# Exploring a minibinder interface on a DUF3293 protein

The target is a DUF3293 domain-containing protein from Niveibacterium: MISVADSTLPASLIEAYRSARYRILAPLSLTLQIDQPEPALTKLLNAHGSAAIVTAVNPGSRLLGAEENAQRLAALRRVVAEHGVAAWPARGESPLGEWPDEESLFLPGASHAFARTLAESFGQNAFVAIAHDLTPRLILLR

The starting design is a 76-residue minibinder: NSNAIDELEKEGAEFVRELRKLRREKGLDPDKEEDREIFREKLKKFMKEVVGMTDESIERNIEEALEDVIKKVFKQ

Predicted starting complex, target first:
Amino acid sequence: MISVADSTLPASLIEAYRSARYRILAPLSLTLQIDQPEPALTKLLNAHGSAAIVTAVNPGSRLLGAEENAQRLAALRRVVAEHGVAAWPARGESPLGEWPDEESLFLPGASHAFARTLAESFGQNAFVAIAHDLTPRLILLR
Amino acid sequence: NSNAIDELEKEGAEFVRELRKLRREKGLDPDKEEDREIFREKLKKFMKEVVGMTDESIERNIEEALEDVIKKVFKQ
Repeated sequence: MISVADSTLPASLIEAYRSARYRILAPLSLTLQIDQPEPALTKLLNAHGSAAIVTAVNPGSRLLGAEENAQRLAALRRVVAEHGVAAWPARGESPLGEWPDEESLFLPGASHAFARTLAESFGQNAFVAIAHDLTPRLILLR
Repeated sequence: NSNAIDELEKEGAEFVRELRKLRREKGLDPDKEEDREIFREKLKKFMKEVVGMTDESIERNIEEALEDVIKKVFKQ
């Protein structure tokens, strides 16, 4: 894992990822925040050990058009389904509206190694990892 | 707990189906507060009894969750 000190990402971008609201939309409607444990995840994490949030859209944080992002999200859903991993709709949101909402997937039960591979294959700078401590952690890929 | 994911997915789908049925039977309007309150109370119950959320967690999440549910229930 790449620490903040070793990252090549701008500090402002890392802070944008950390301050984002990571919403699970269904079937479990929750807002998650980096480094803030969420007790509502207890049942899932006790049963399955890990979860992650990954997106395919806006690779490298470069805004793409809606159609291309929809195609990228569809591709991510296909890969996740091919591996037998559940995917629930999720969305990253800026707390002050500084950037547009970003569609993503919450992957209950996904290993962090699998999530890392997904995030890398879709050109992402980071993903969110959640373990038994119920705390979303930002994992930097660059 | 071997299928907690599958159970939540099933329960969530059933919840939305029940709300869509209720909308149709009573002609509910998403812009009327009285009608939104019906959905809010059912959603709180789902969050507590099915998801297992604490009252504190429900209070933090309920209004955004309600908007998400309303979109799903009234989506054509």

The binder's first helix lies against the target's Leu44, His48, Trp88 and Pro108. Its second helix reaches Leu28 and Lys43, and its third runs past Ser29, Leu30 and Thr31, forming salt bridges with Arg21, Arg23 and Glu38.

All structures and binding effects here come from prediction, with no laboratory measurement behind them. Each variant is compared with the template, the best design up to that point.

## V51L + T54S + A65L + K72N

This variant is a large predicted regression from the starting design, with no reliable binding pose. In the template, binder Val51 rests against target Leu28, Ala65 and Lys72 graze Ser29 and Ala26, and Thr54 has no consistent partner. The larger leucines could crowd the interface, but this variant cannot separate the four substitutions.

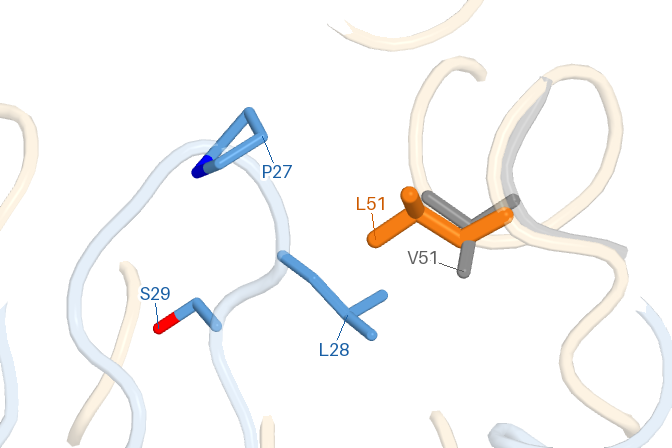
V51L overlaid on the template's pose near Pro27, Leu28 and Ser29, with the old side chain gray, the new one orange and target residues blue. Dashes in these pictures mark polar contacts in a single prediction; a bond that most other predictions lack is treated as absent in the text.

## E9D

The calculations indicate that E9D strongly disfavors complex formation. Binder Glu9 lies against target Trp88 and hydrogen bonds to it, whereas the variant finds no dependable pose. Aspartate keeps the charge but is one methylene shorter, so reach probably matters here.

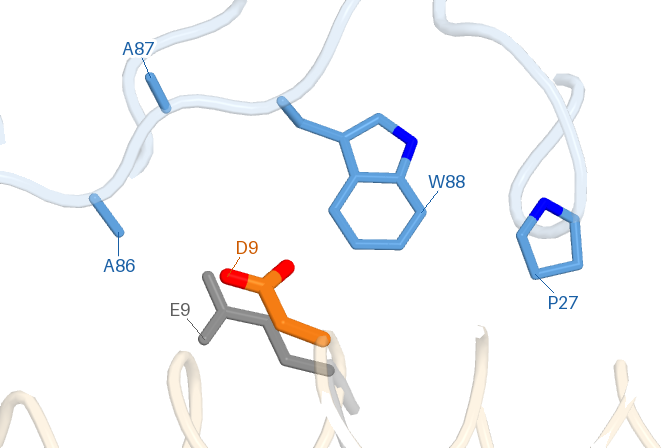
E9D beside target Pro27, Ala86, Ala87 and Trp88.

## L8I

The computed verdict on L8I is highly beneficial. Binder Ile8 keeps leucine's contacts with target Leu44 and Trp88 and adds Pro27. Nearby, binder Ala4 meets Lys43, Glu7 forms a salt bridge with that lysine, and Ile5 gains a backbone hydrogen bond to His48. Branching closer to the backbone seems to seat the whole helix better. This variant becomes the template.

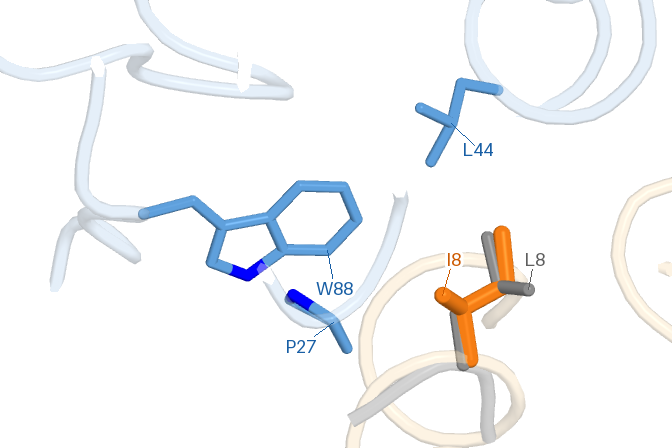
L8I among target Pro27, Leu44 and Trp88.

## A4L + I8N + M53F + E64D

This combination is predicted to be sharply affinity-lowering, and no convincing complex emerges. It makes binder position 8 polar amid nonpolar neighbors, enlarges Ala4 and Met53 against the target's Ala40–His48 helix, and shortens Glu64, which bonds to target Arg21 and Thr31. Any of these could contribute.

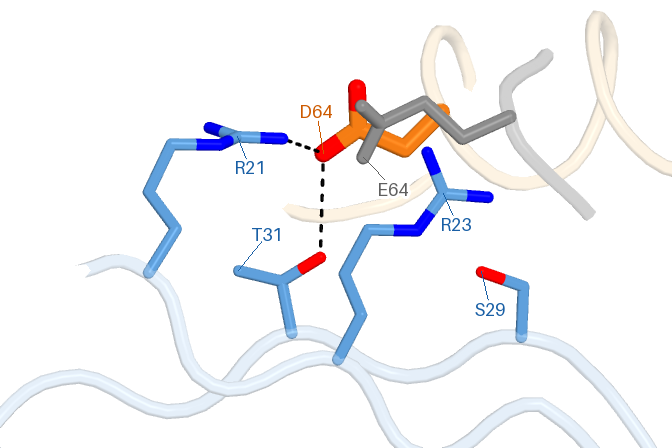
E64D near target Arg21, Arg23, Ser29 and Thr31.

## N1Q

N1Q brings essentially no predicted change from the template. Binder Asn1 only brushes target Ala47, while glutamine settles against Lys43. A contact at a flexible chain end may be worth little, and the template keeps asparagine.

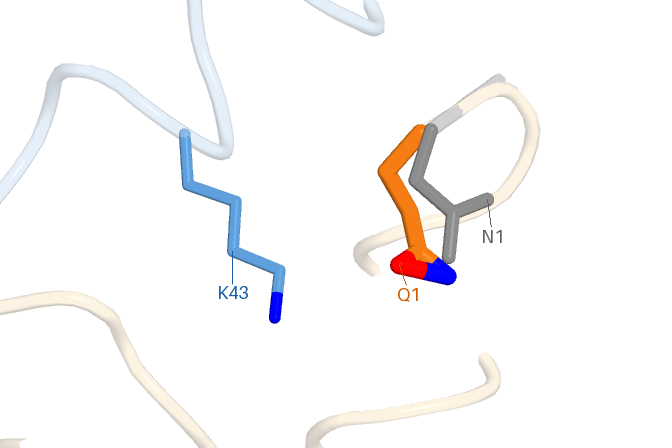
N1Q beside target Lys43.

## A65D

By calculation, A65D strongly disfavors the complex. Aspartate makes fuller contact with target Ser29 than alanine does, but neighboring binder Glu64 loses its hydrogen bond to Thr31. A larger side chain may push this part of the helix out of place.

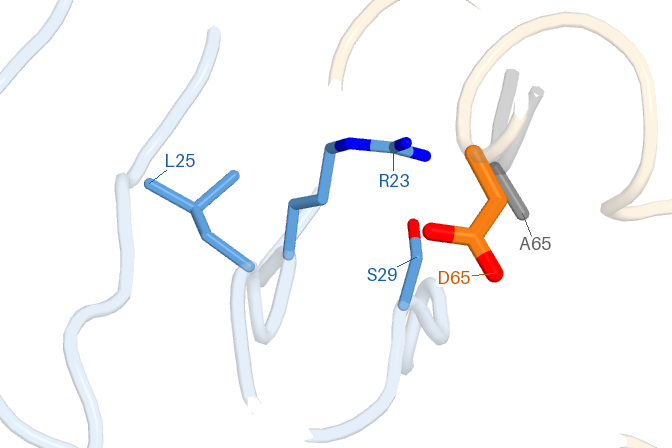
A65D near target Arg23, Leu25 and Ser29.

## K72M

The predicted verdict on K72M is beneficial. Binder Lys72 skims target Ala26, whereas methionine rests against it, plausibly because an uncharged, flexible chain suits that small nonpolar surface. Binder Asn61 loses its hydrogen bond to the Thr31 backbone, yet the variant comes out ahead and becomes the template.

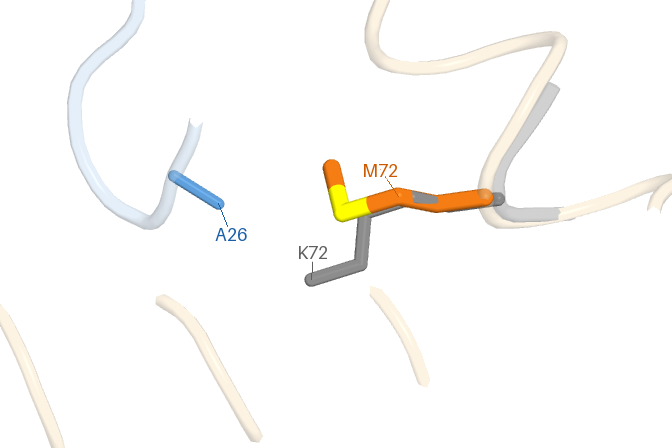
K72M beside target Ala26.

## A65L

On its own, A65L is modelled as severely affinity-lowering, leaving no trustworthy pose. Both a charged and a hydrophobic replacement now fare badly at binder position 65, suggesting too little room beside target Ser29 for much more than alanine. This substitution may also suffice to explain the first variant's result.

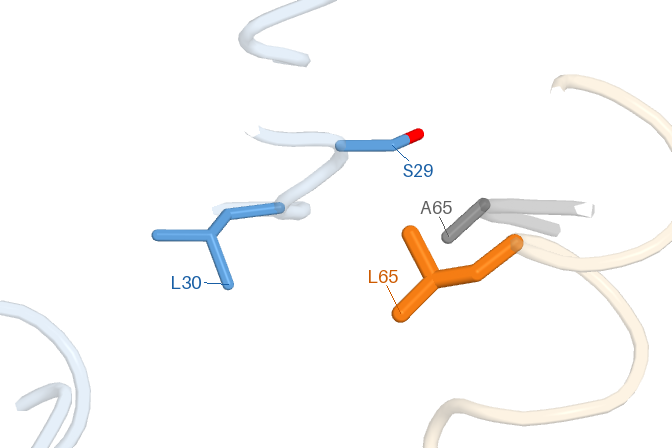
A65L next to target Ser29 and Leu30.

## N61H

N61H is a predicted improvement on the template. Binder Asn61 by now only grazes target Ser29, Leu30 and Thr31. Histidine lies against Leu30 and Glu38 and hydrogen bonds to the latter, so its ring appears to offer both a packing surface and a polar partner. Binder Ile8 loses contact with Leu44, but His61 is carried forward.

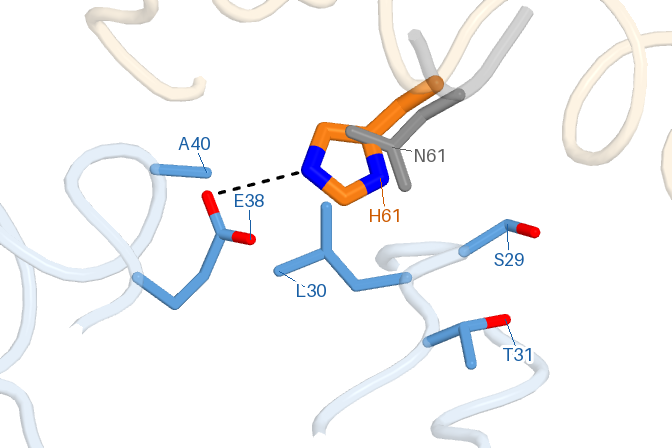
N61H among target Ser29, Leu30, Thr31, Glu38 and Ala40.

## S57E

The calculations find S57E roughly neutral toward complex formation. Glutamate reaches target Pro39 and Ala40, where serine has only glancing contact with Glu38 and Ala40. Meanwhile, binder Ala4 leaves Leu44, and both Ala4 and Ile5 lose backbone hydrogen bonds to His48. Gains and losses may cancel, and the template is unchanged.

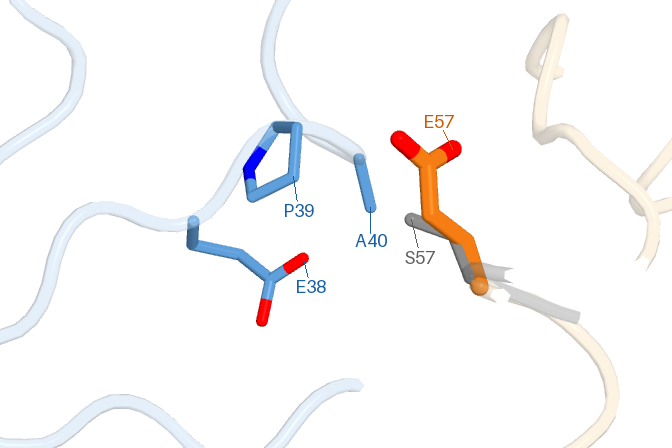
S57E near target Glu38, Pro39 and Ala40.

## I8P

The computed verdict on I8P is highly detrimental, with no credible pose. Binder Ile8 fits against target Pro27 and Trp88. Proline lacks both its shape and the backbone NH that a helix relies on, so it probably disturbs the contact and the helix together.

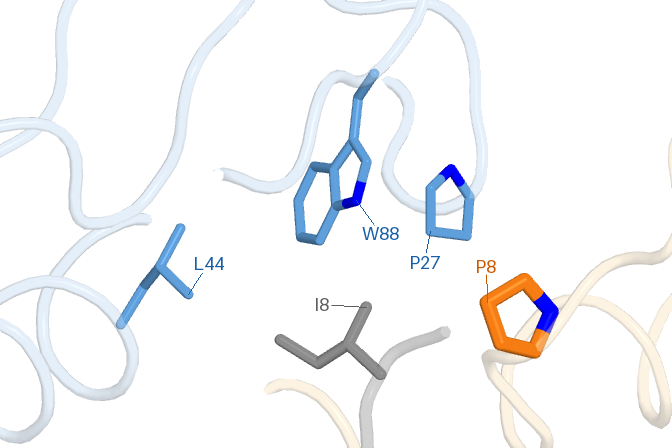
I8P overlaid on the template's pose near target Pro27, Leu44 and Trp88.

## A4V + F15L + S57E + V69Y

This set is predicted to be affinity-enhancing. Binder Val4 retains alanine's contacts with target Lys43, Leu44 and His48 and adds Ala47. Tyr69 hydrogen bonds to the Pro27 backbone, where valine had no regular partner, and binder Phe46 also meets Pro27. Glu57 again reaches Pro39 and Ala40, while position 15 stays off the interface. His61 loses its packing against Glu38 but keeps the hydrogen bond.

Since S57E alone is neutral, Val4 and Tyr69 are plausible contributors, though neither is tested separately. All four substitutions enter the template.

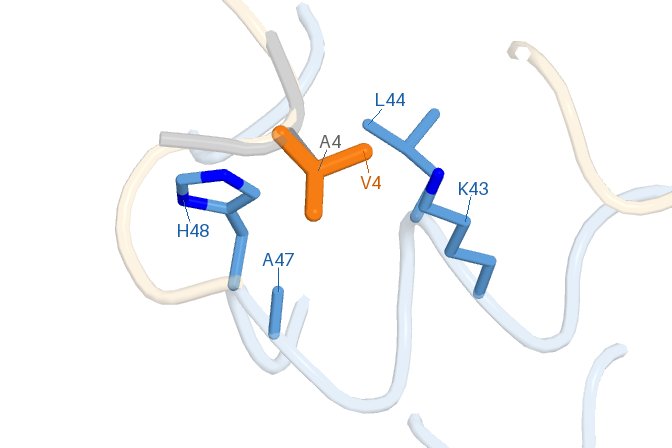
A4V against target Lys43, Leu44, Ala47 and His48.

## I5W

I5W is a large predicted regression. Binder Ile5 touches target His48 and Pro108, and tryptophan adds Leu44, Leu45, Trp88 and Phe106. However, binder Val4 loses its backbone hydrogen bond to His48. The bulky ring may wedge the helix out of position despite touching more of the target.

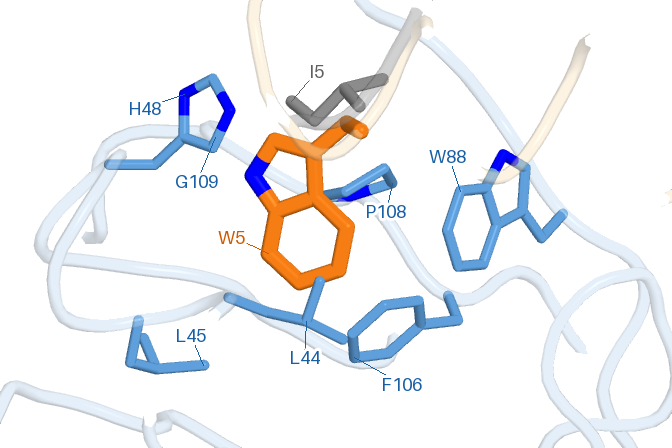
I5W among target Leu44, Leu45, His48, Trp88, Phe106, Pro108 and Gly109.

## N3S

According to the calculations, N3S neither favors nor disfavors the complex appreciably. Both side chains at binder position 3 merely brush target His48, so there seems little to gain or lose. Asn3 stays.

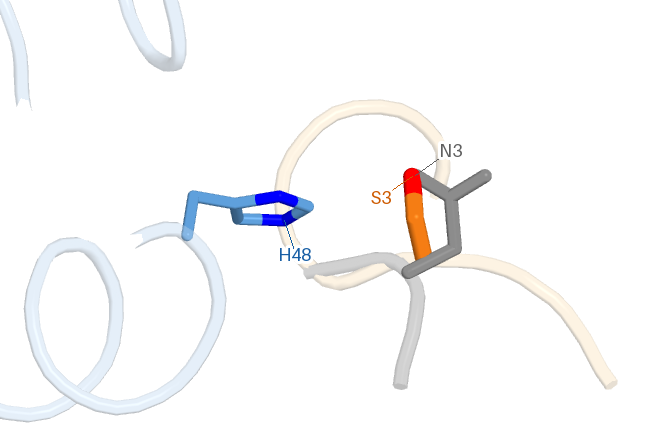
N3S beside target His48.

## E7R

The predicted verdict on E7R is inconsequential. Binder Glu7's salt bridge with target Lys43 gives way to two neighboring positive charges, so the contacts alone do not explain the result. Water may screen this pair. The template keeps Glu7.

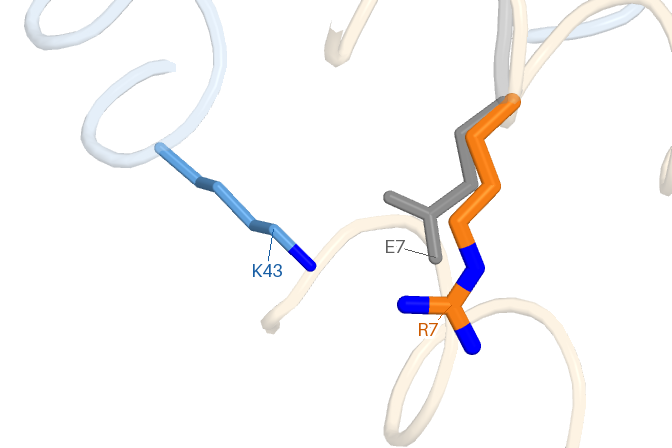
E7R beside target Lys43.

## V4T + E9G + E64R + D68N

This variant is computed to be strongly affinity-lowering and has no reliable pose. Binder Glu64 and Asp68 normally pair with target Arg21 and Arg23, and these substitutions reverse one charge and erase the other. Gly9 also removes a side chain from Trp88, while Thr4 adds polarity near Leu44. The individual costs are unknown.

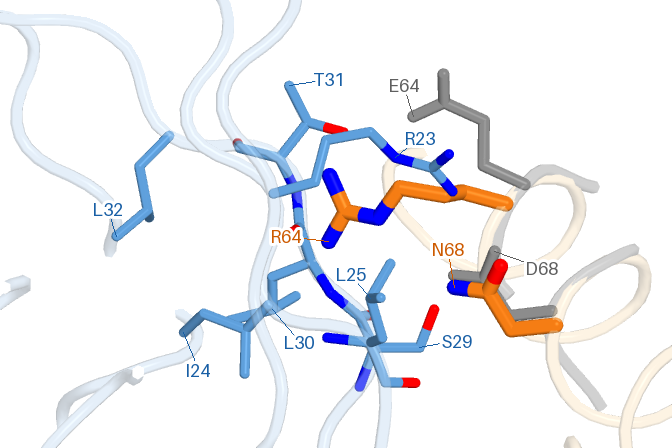
E64R and D68N overlaid on the template's pose near target Arg23, Ser29, Leu30 and Thr31.

## R60Q

R60Q gives no real predicted change from the template. Glutamine gives up binder Arg60's salt bridge to target Glu38, and binder Glu57 slips off Ala40. The bridge appears dispensable, perhaps because His61 also engages Glu38. Arg60 is retained.

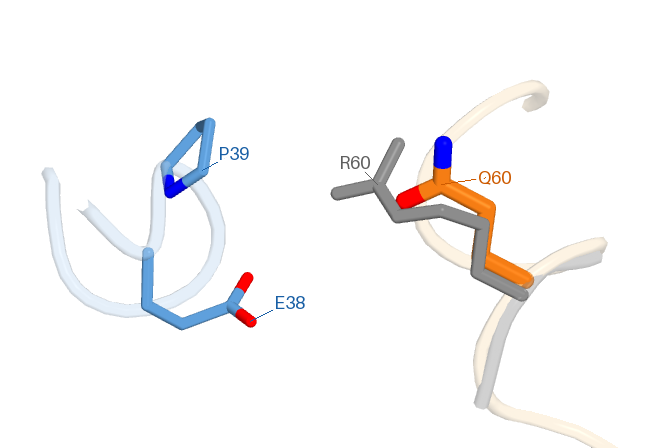
R60Q near target Glu38 and Pro39.

## V4Y + E9Y + F46W + V50Y

The calculations indicate that these aromatic substitutions strongly disfavor complex formation. Binder Tyr4 lacks valine's Ala47 contact and backbone hydrogen bond to target His48. Tyr9 trades Trp88 for Pro27, which Trp46 touches as phenylalanine did, and Tyr50 loses the backbone hydrogen bond to Lys43.

Binder Ile5 gains Leu44, but the Glu7–Lys43 and Glu57–Ala40 contacts disappear. The combined bulk probably shifts the fit, with no single substitution identifiable as the cause.

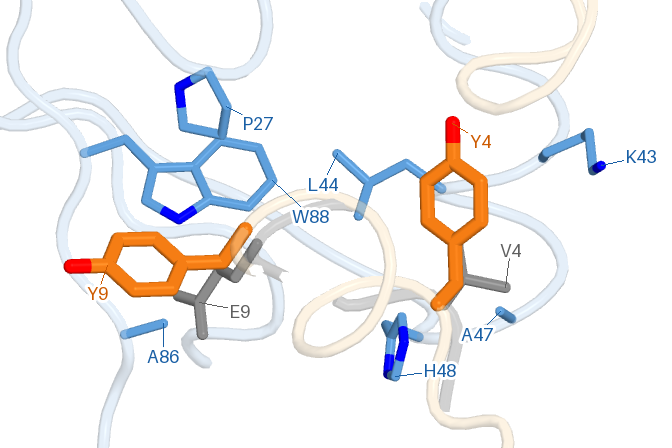
V4Y and E9Y near target Pro27, Lys43, Leu44, Ala47, His48, Ala86 and Trp88.

## K71L

K71L is predicted to be affinity-preserving. Leucine removes the positive charge that binder Lys71 holds near target Arg91, but makes no lasting contact of its own, and binder Glu57 loses Ala40. Any repulsion was probably weak, and Lys71 stays.

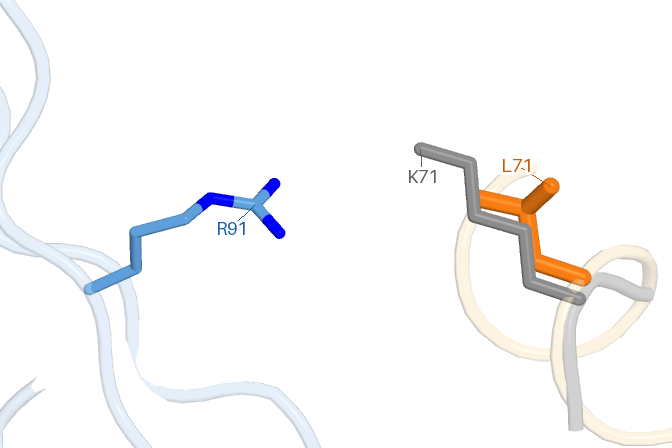
K71L near target Arg91.

## What this target wants from a binder

The best design combines A4V + L8I + F15L + S57E + N61H + V69Y + K72M. It is predicted to bind far better than the start, with a confidently modelled interface.

Its sequence is: NSNVIDEIEKEGAELVRELRKLRREKGLDPDKEEDREIFREKLKKFMKEVVGMTDEEIERHIEEALEDYIKMVFKQ

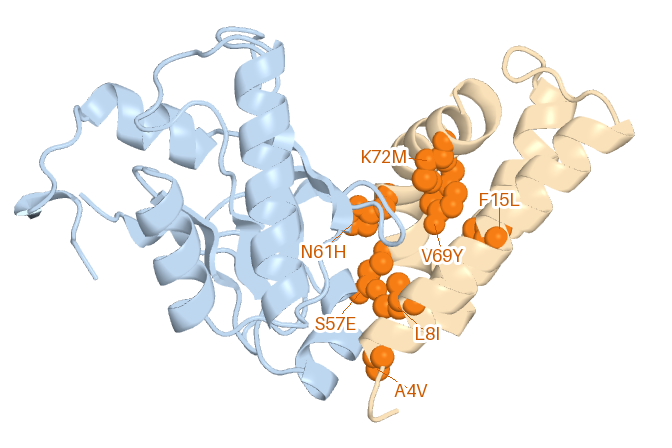
The final complex, with the target pale blue, the binder pale orange and side chains that differ from the start as orange spheres.

On the binder's first helix, the predictions favor compact, branched hydrophobic residues: Ile8 against target Pro27 and Trp88, Ile5 against His48 and Pro108 and, less certainly, Val4 along Lys43, Leu44 and Ala47. They also favor Glu9, long enough to hydrogen bond to Trp88. Binder Phe46, Val51 and Met53 supply nonpolar contacts with target Pro27, Leu28 and Leu30, though none is tested alone.

On the third helix, they favor His61 between target Leu30 and Glu38, a small residue at 65 facing Ser29, and Met72 against Ala26. Acidic Glu64 and Asp68 complement target Arg21 and Arg23, and Tyr69 reaches the Pro27 backbone, but evidence for these three comes only from combined substitutions.

Binder positions 1, 3, 7, 57, 60 and 71 tolerate the replacements tried, even where a salt bridge is lost. The predictions argue against tryptophan at 5, proline at 8, a shorter acid at 9, added bulk at 65, and several large aromatics introduced together.